A lone arginine stands out from the strands of the binding site on this target, a UPAR/Ly6 domain-containing protein. The site also includes a proline-rich loop and a short helix. The binder is a helical minibinder of 91 residues.

Target sequence: MKVACFSLLLLLACSFGEALKCNNCIVKGCRNTVETCRPDFDACISAIFLPPAPPLFFRRCINKSDCLLLAGTPVINAQCCYTDRCN

Starting design: SLEEYRALLEKLKAEFRALSKEFRDEIKRSGRYSKEVQGQAEAAMVLIDIIEEAFAKGESDEVFEALLRHLIFALKMFKKKLEEFIAKNNQ

Co-folded model of the target and the binder:
Amino acid sequence: MKVACFSLLLLLACSFGEALKCNNCIVKGCRNTVETCRPDFDACISAIFLPPAPPLFFRRCINKSDCLLLAGTPVINAQCCYTDRCN
Amino acid sequence: SLEEYRALLEKLKAEFRALSKEFRDEIKRSGRYSKEVQGQAEAAMVLIDIIEEAFAKGESDEVFEALLRHLIFALKMFKKKLEEFIAKNNQ
């Protein structure tokens, strides 16, 4: 029996081939690593805080709706994308 | 030290929860919502997540200090925008 796909919640987790992968970089001059996203993280973000905040940039997995909220926020310049390592 | 960074993060998380509660209470009281205030809350939440990841990765003192400084700023902005939202709703 293919038990990994026996409930609607598990079917959602199982019906996708591979989890999204995003670049992960969380400070100035950071090394890029690849993060395999949790199932509820369906976007990659690339973002930088804008003045008056000190500059800080990051790349990571994120939920799409949260990414879009951040992209609408004046203190941060955020870009959202939805394919492996697009950020 | 890592212990000092953890203590500060926990204090800032408590402030975030208090501000988030004020926002929820104001939405209930006024019947109004603000995407701008929500965006500030999400900026703070993303920073909290990044700092938790930094503990897991064993990042340097320089990294922690930069991240915590930005979380403090993000919480100031969250509070400022929340206060503006509440003030606007009291007209």
């Amino acid at each position: 029996m293919k038990v990994a796909c026996f409930s609607l919640l598990l079917l959602l987790a199982c019906s996708f081939g591979e989890a999204l992968k995003c670049n992960n970089c969380i400070v100035k001059g950071c090394r890029n690593t690849v993060e395999t996203c949790r199932p509820d993280f369906d976007a990659c973000i690339s973002a930088i805080f804008l003045p008056p905040a000190p500059p800080l940039f990051f790349r990571r997995c994120i939920n799409k709706s949260d990414c879009l909220l951040l992209a609408g926020t004046p203190v941060i310049n955020a870009q959202c994308c939805y394919t492996d390592r697009c950020n | 030290s890592l212990e000092e960074y953890r203590a500060l993060l926990e204090k800032l998380k408590a402030e975030f929860r208090a501000l988030s509660k004020e926002f929820r209470d104001e939405i209930k009281r006024s019947g109004r919502y603000s995407k701008e205030v929500q965006g500030q809350a999400e900026a703070a939440m993303v920073l909290i997540d990044i700092i938790e990841e930094a503990f897991a990765k064993g990042e340097s003192d320089e990294v922690f200090e930069a991240l915590l400084r930005h979380l403090i700023f993000a919480l100031k902005m969250f509070k400022k925008k929340l206060e503006e939202f509440i003030a606007k709703n009291n007209q």

All structures and effects described here come from computation rather than experiment.

The first design carries G39L, in binder helix 2. In simulations of the complex, it is predicted to bind less favorably than the starting design. Leucine adds bulk where there was no side chain, but neither version can be placed reliably on the target, so contacts cannot explain the loss. G39 stays.

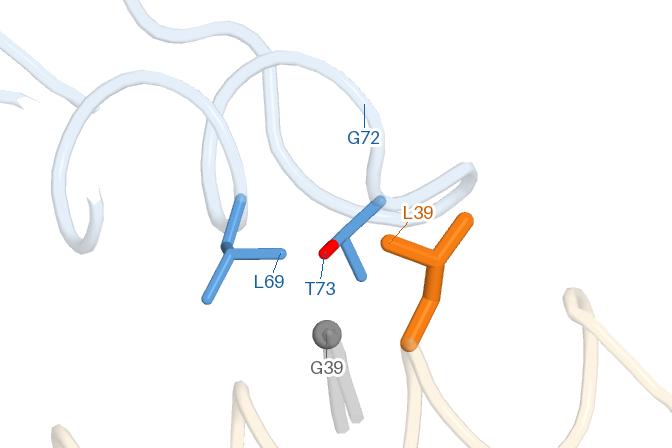
G39L near target L69, G72 and T73, with the old side chain gray, the new one orange and target residues blue. The close-ups each come from a single predicted structure, whose polar contacts are dashed; only those that persist from model to model count as bonds in the text.

Note on H70Q, in helix 3: predicted binding goes up sharply. With histidine, the binder has no dependable placement. Glutamine rests against target F49 and L56 and forms a hydrogen bond to the backbone of target P54. Its slim, flexible side chain probably fits beside the proline-rich loop more easily than a ring does. H70Q is carried forward.

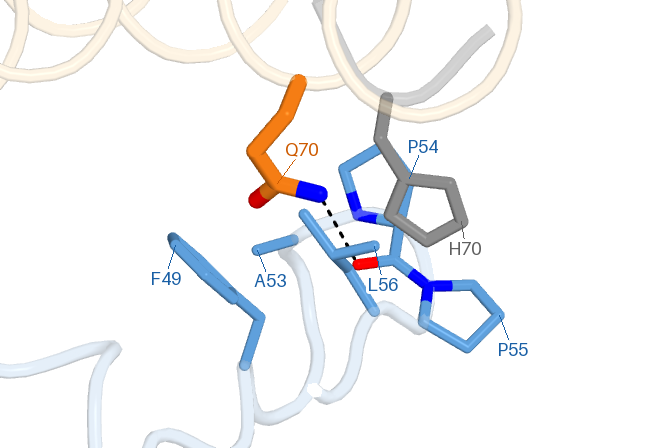
H70Q with target F49, P54 and L56.

Modelled binding by the Q70Y and F73M variant trails far behind that of the best design so far. Before these mutations, binder Q70 meets target F49, P54 and L56, while binder F73, a turn along helix 3, covers target P52, A53 and P54. Afterward the placement is uncertain, and this pair alone cannot show which mutation is responsible. Both are dropped.

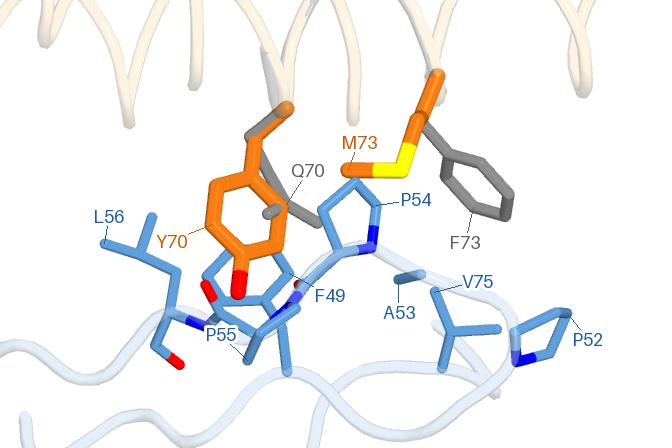
Q70Y and F73M laid onto the earlier design's pose, with target F49, P52, P54 and L56.

Entry note: the I50Y variant is predicted to bind much less tightly than the best design so far. Binder I50, in helix 2, lies against target F58 and R60, whereas the tyrosine version finds no reliable position. A long, rigid ring may not fit between the helix and these strand residues. I50 stays.

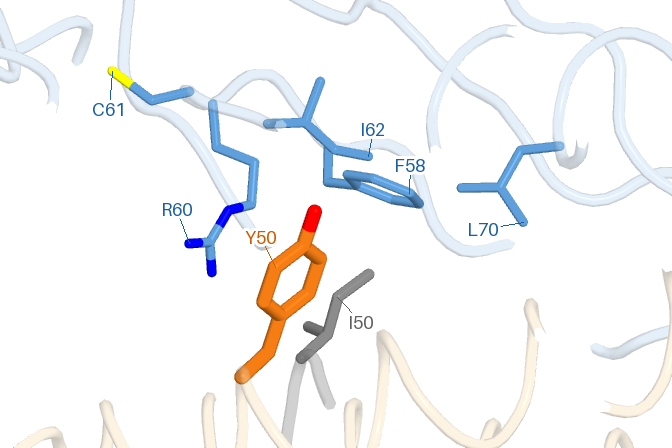
I50Y with target F58, R60 and I62.

The binder with Q70Y alone is expected to bind far less avidly than the best design so far. Glutamine's fit against target F49 and L56 and its backbone hydrogen bond give way to an unresolved complex. Tyrosine is therefore enough to cause a large predicted loss without F73M. Together with histidine, it suggests that rings suit position 70 poorly. Q70 stays.

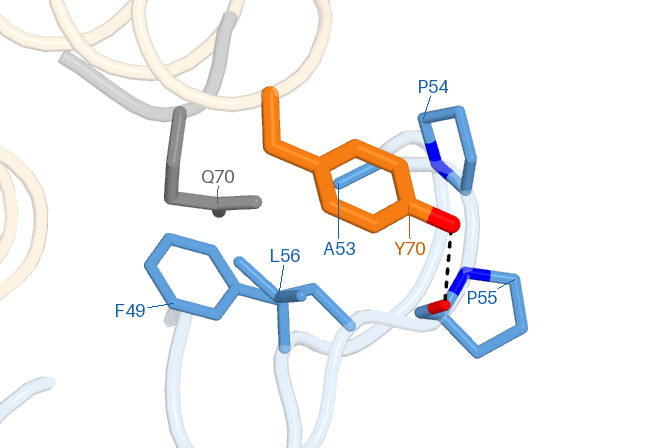
Q70Y with target F49, P54 and L56.

In simulations, the Q70M and F73W variant is computed to bind much less favorably than the best design so far. The contacts with target F49, L56 and the proline-rich loop can no longer be assigned, because the placement is doubtful. Methionine lacks glutamine's amide and tryptophan is larger than phenylalanine, so either could matter. Neither is kept.

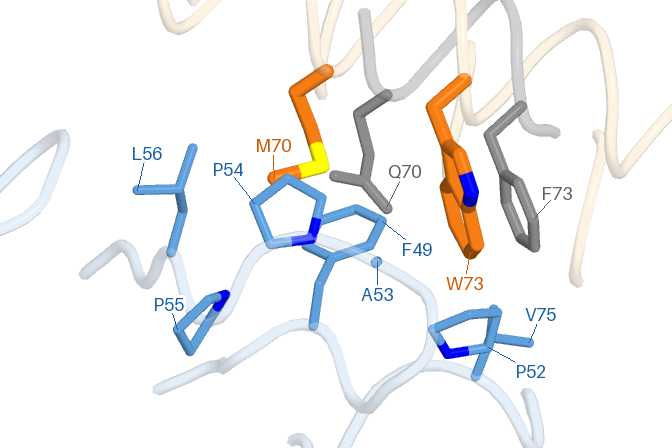
Q70M and F73W with target F49, P52, P54 and L56.

Note on V46H: computed binding goes down steeply. Binder V46, in helix 2, nestles against D66, L69 and L70 of the target helix, while the histidine variant has no trustworthy placement. A larger, polar ring is plausibly a poor match for these leucines. V46 stays.

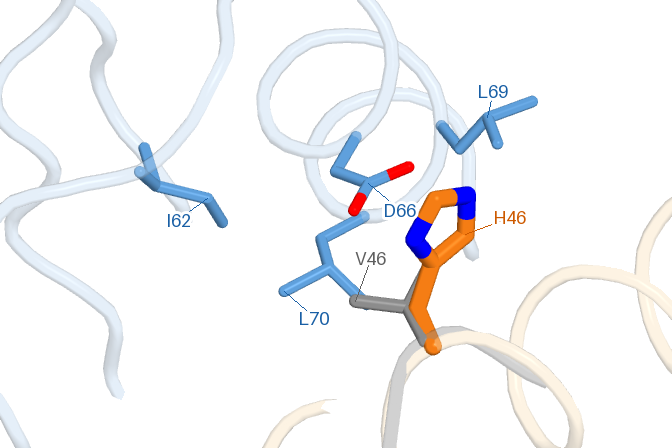
V46H laid onto the earlier design's pose, with target I62, D66, L69 and L70.

Predicted binding by the E62K variant trails that of the best design so far. Binder E62, in helix 3, leans on target V27, and lysine makes no lasting contact. Losing that touch on the loop may explain the decline, although the charge reversal could also contribute. E62 stays.

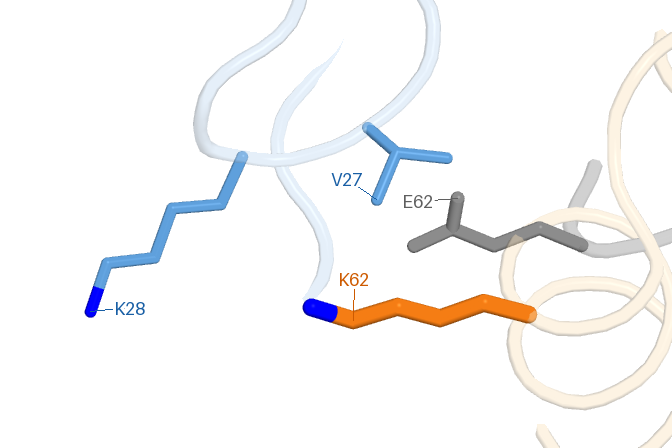
E62K with target V27 and K28.

Entry note: the E42V variant is modelled to bind much more tightly than the best design so far. Glutamate at this helix 2 position touches target L69. Valine instead sits against target D66 and L70, and the binder shifts. Binder K35 and Q38 now reach target L69, while binder V46 leaves the target helix for F58. Valine probably helps by offering a compact nonpolar surface to the leucine and removing a negative charge near the aspartate. E42V joins H70Q.

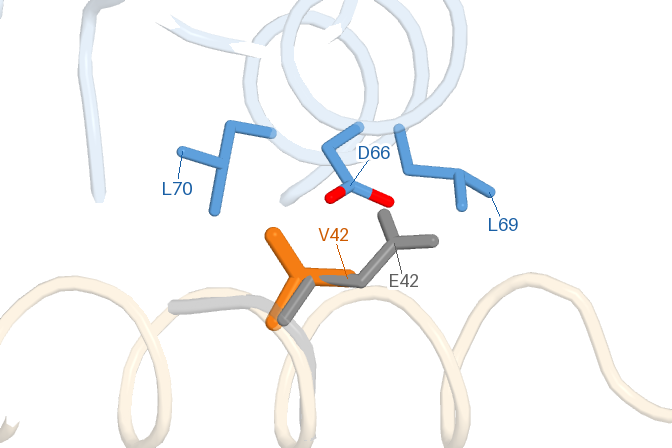
E42V, with the old binder laid onto the new pose, beside target D66, L69 and L70.

The binder with G39N and E53D is expected to bind far less avidly than the best design so far. Binder G39 only grazes target L69, L70 and T73, whereas asparagine presses on L69 and hydrogen-bonds to the backbone of target G72. Binder D53, like E53, forms a salt bridge with target R60 while lying near the like-charged target E35. Elsewhere, binder V46 gains target L70 and binder Q38 loses target L69. Crowding at 39 or shorter reach at 53 could be responsible, but the contacts do not settle it. Both are dropped.

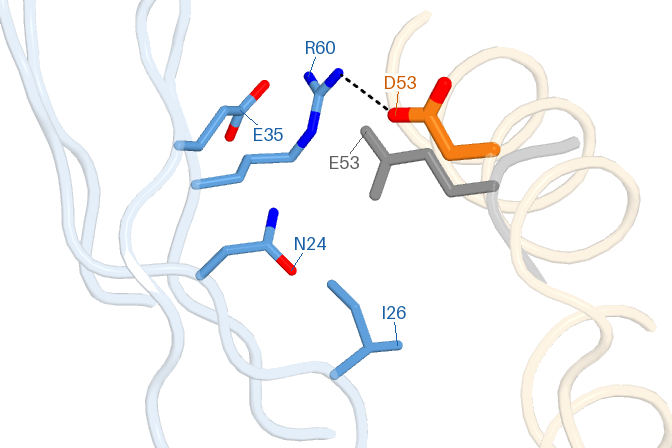
E53D with target N24, I26, E35 and R60.

In simulations, the Q40F and Q70V variant is predicted to bind more favorably than the best design so far. Binder Q40, in helix 2, merely brushes target T73 and V75, while phenylalanine spreads across T73, P74 and V75. Valine at 70 gives up the backbone hydrogen bond but still meets target F49, P54 and L56. Binder E36 gains target P74, and binder L47 loses its hold on target F49. More nonpolar burial is a likely reason for the gain, though neither mutation can be credited alone. Both are carried forward.

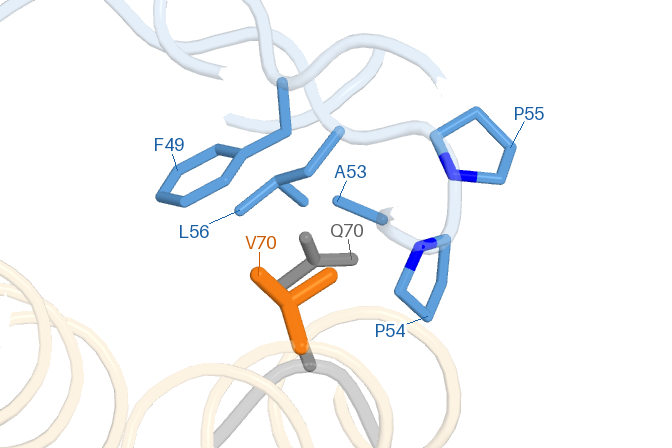
Q70V with target F49, P54 and L56.

Note on F73R: predicted binding goes down sharply. Arginine still lies along target P52, A53 and P54, but misses target V75, which phenylalanine reaches in this design. Binder A43 and L47 gain target F49, and binder E36 loses target P74. A charged group is probably costly on this nonpolar patch. F73 stays.

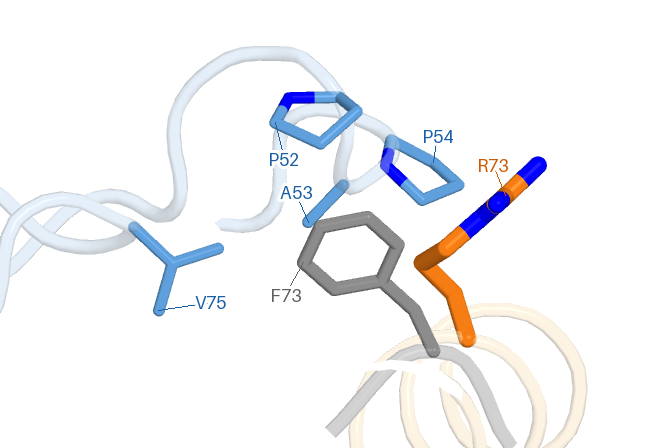
F73R with target P52, A53, P54 and V75.

Computed binding by the K35F and L47Y variant falls far short of that of the best design so far. Binder K35 rests on target L69, which phenylalanine hardly reaches. Further along helix 2, L47 skims target F49 and L56, while tyrosine engages both, along with F58. Binder L67 meanwhile loses target I26 and L56. The tyrosine may gain its contacts at the expense of helix 3, but its effect is not isolated. Neither mutation is kept.

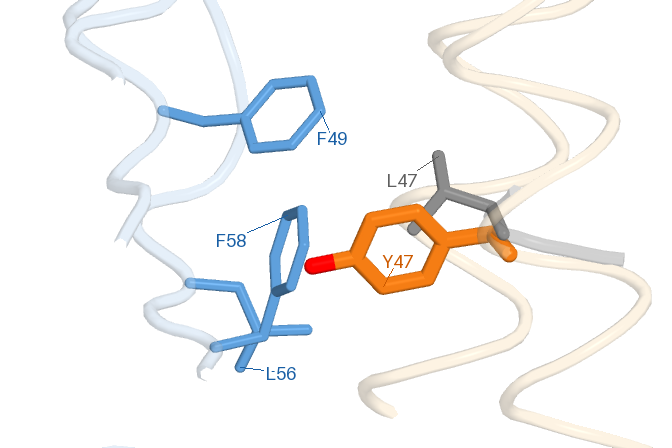
L47Y with target F49, L56 and F58.

Entry note: the V70I and F73I variant is predicted to bind much less tightly than the best design so far. Isoleucine at 70 keeps valine's partners, but at 73 it retains only target A53, giving up P52, P54 and V75. Binder E36 and R69 lose target P74 and P54, respectively, while binder L47 and M77 gain target F49 and V75. Reduced coverage of the prolines is a plausible cause, though added bulk at 70 may contribute. Both are dropped.

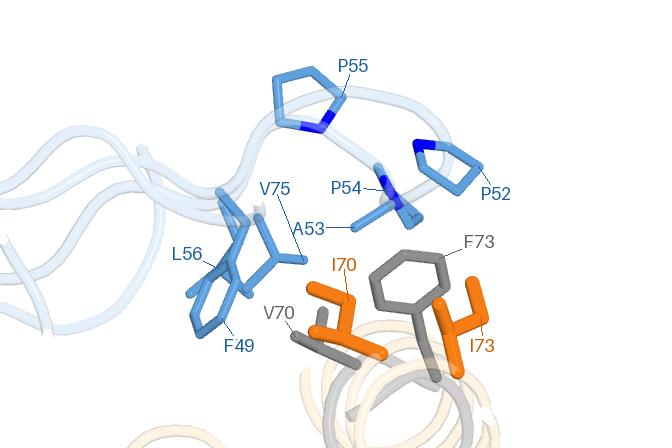
V70I and F73I with target F49, P52, A53, P54, L56 and V75.

The binder with Q38E is expected to bind about as avidly as the best design so far. Both side chains lie against target L69 from helix 2, suggesting that their shared shape matters more here than charge. Q38 stays.

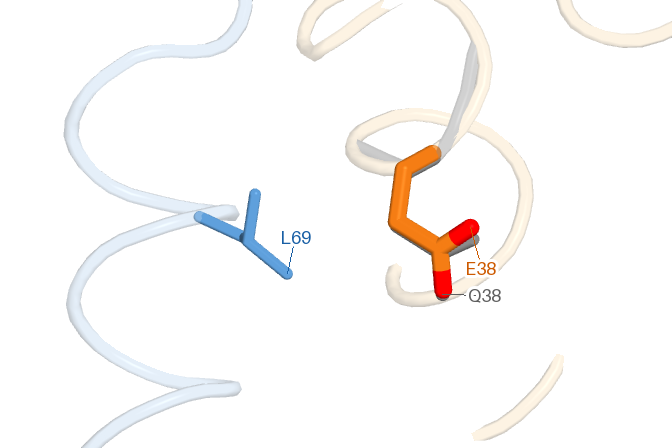
Q38E with target L69.

In simulations, the Y33F variant is predicted to bind about as favorably as the best design so far. Y33, in a binder loop, makes only glancing contact with target L69, and phenylalanine has no persistent partner. The hydroxyl appears to add little at this edge of the interface. Y33 stays.

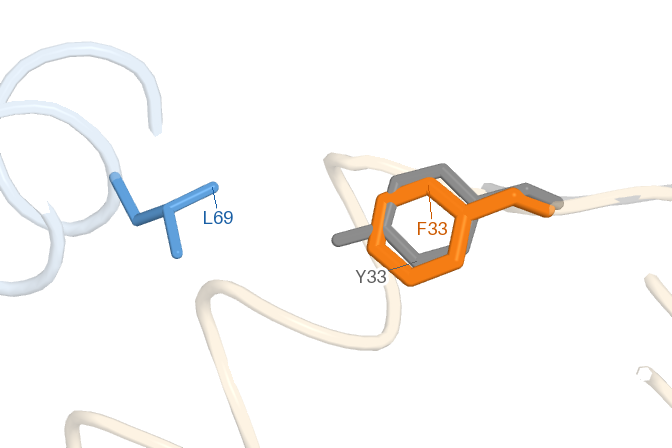
Y33F with target L69.

Note on E53L with F73Y: modelled binding stays roughly put. Leucine gives up the salt bridge to target R60, but also removes a negative charge near target E35, and these effects may cancel. Tyrosine keeps phenylalanine's contacts with target P52, A53, P54 and V75, although binder F40 loses V75. Either ring seems acceptable at 73, unless the two mutations offset each other. Neither is kept.

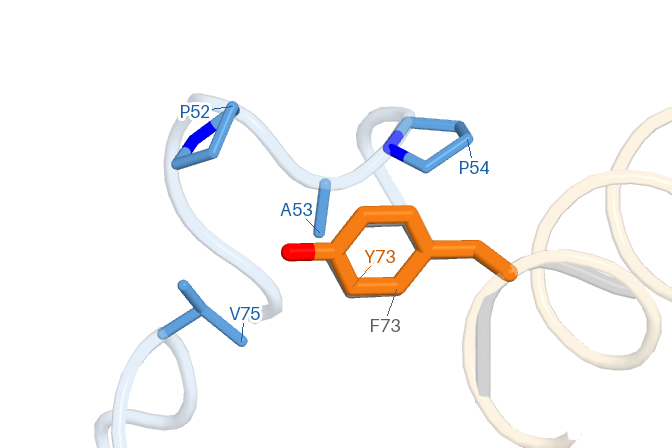
F73Y with target P52, A53, P54 and V75.

Predicted binding by the F73L variant trails that of the best design so far. Leucine holds target A53 but loses P52, P54 and V75. Binder L47 gains target F49, and binder E36 loses target P74. Hydrophobicity alone seems insufficient here, probably because a flat aromatic face covers proline rings better than a branched chain does. F73 stays.

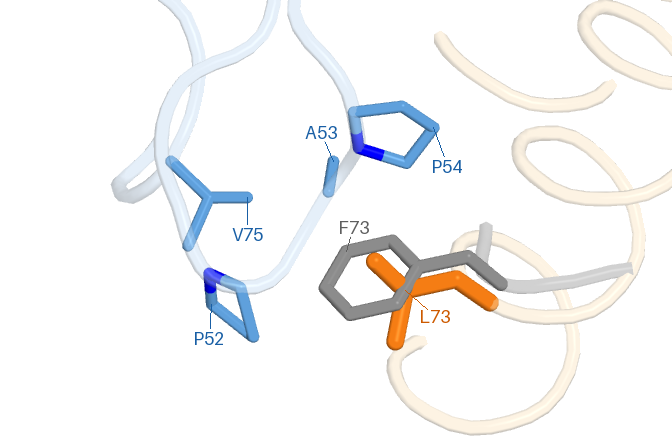
F73L with target P52, A53, P54 and V75.

The best design overall carries Q40F, E42V and H70V relative to the start. It is predicted to bind far better, with a confidently modelled interface.

Final design: SLEEYRALLEKLKAEFRALSKEFRDEIKRSGRYSKEVQGFAVAAMVLIDIIEEAFAKGESDEVFEALLRVLIFALKMFKKKLEEFIAKNNQ

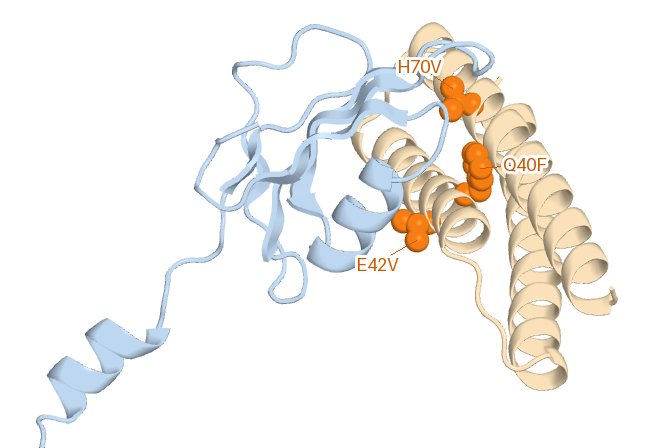
The whole final complex, with the target pale blue, the binder pale orange and side chains that differ from the start as orange spheres.

The predictions favor a largely nonpolar face on binder helices 2 and 3, with side chains closely matched to the available room. On helix 3, they favor phenylalanine, or possibly tyrosine, at 73 to cover target P52, A53, P54 and V75. Position 70 suits a modest side chain against target F49 and L56, either glutamine with its backbone hydrogen bond or valine as tested alongside F40. Binder L67 and R69 flank this patch.

On helix 2, the favored arrangement has valine at 42 against target D66 and L70, phenylalanine at 40 over target T73 to V75, and compact aliphatic residues at 46 and 50 against target F58. Binder K35 and Q38 line target L69. At the polar end, binder K57 hydrogen-bonds to target N24 and binder E53 pairs with target R60, although that salt bridge may be dispensable. Positions 33 and 38 tolerate the conservative changes tried.

The predictions disfavor histidine or tyrosine at binder position 70, arginine or leucine at 73, glutamate at 42, histidine at 46, tyrosine at 50, lysine at 62 and probably added bulk at 39. Extra contacts alone do not ensure better predicted binding, especially when neighboring residues lose theirs.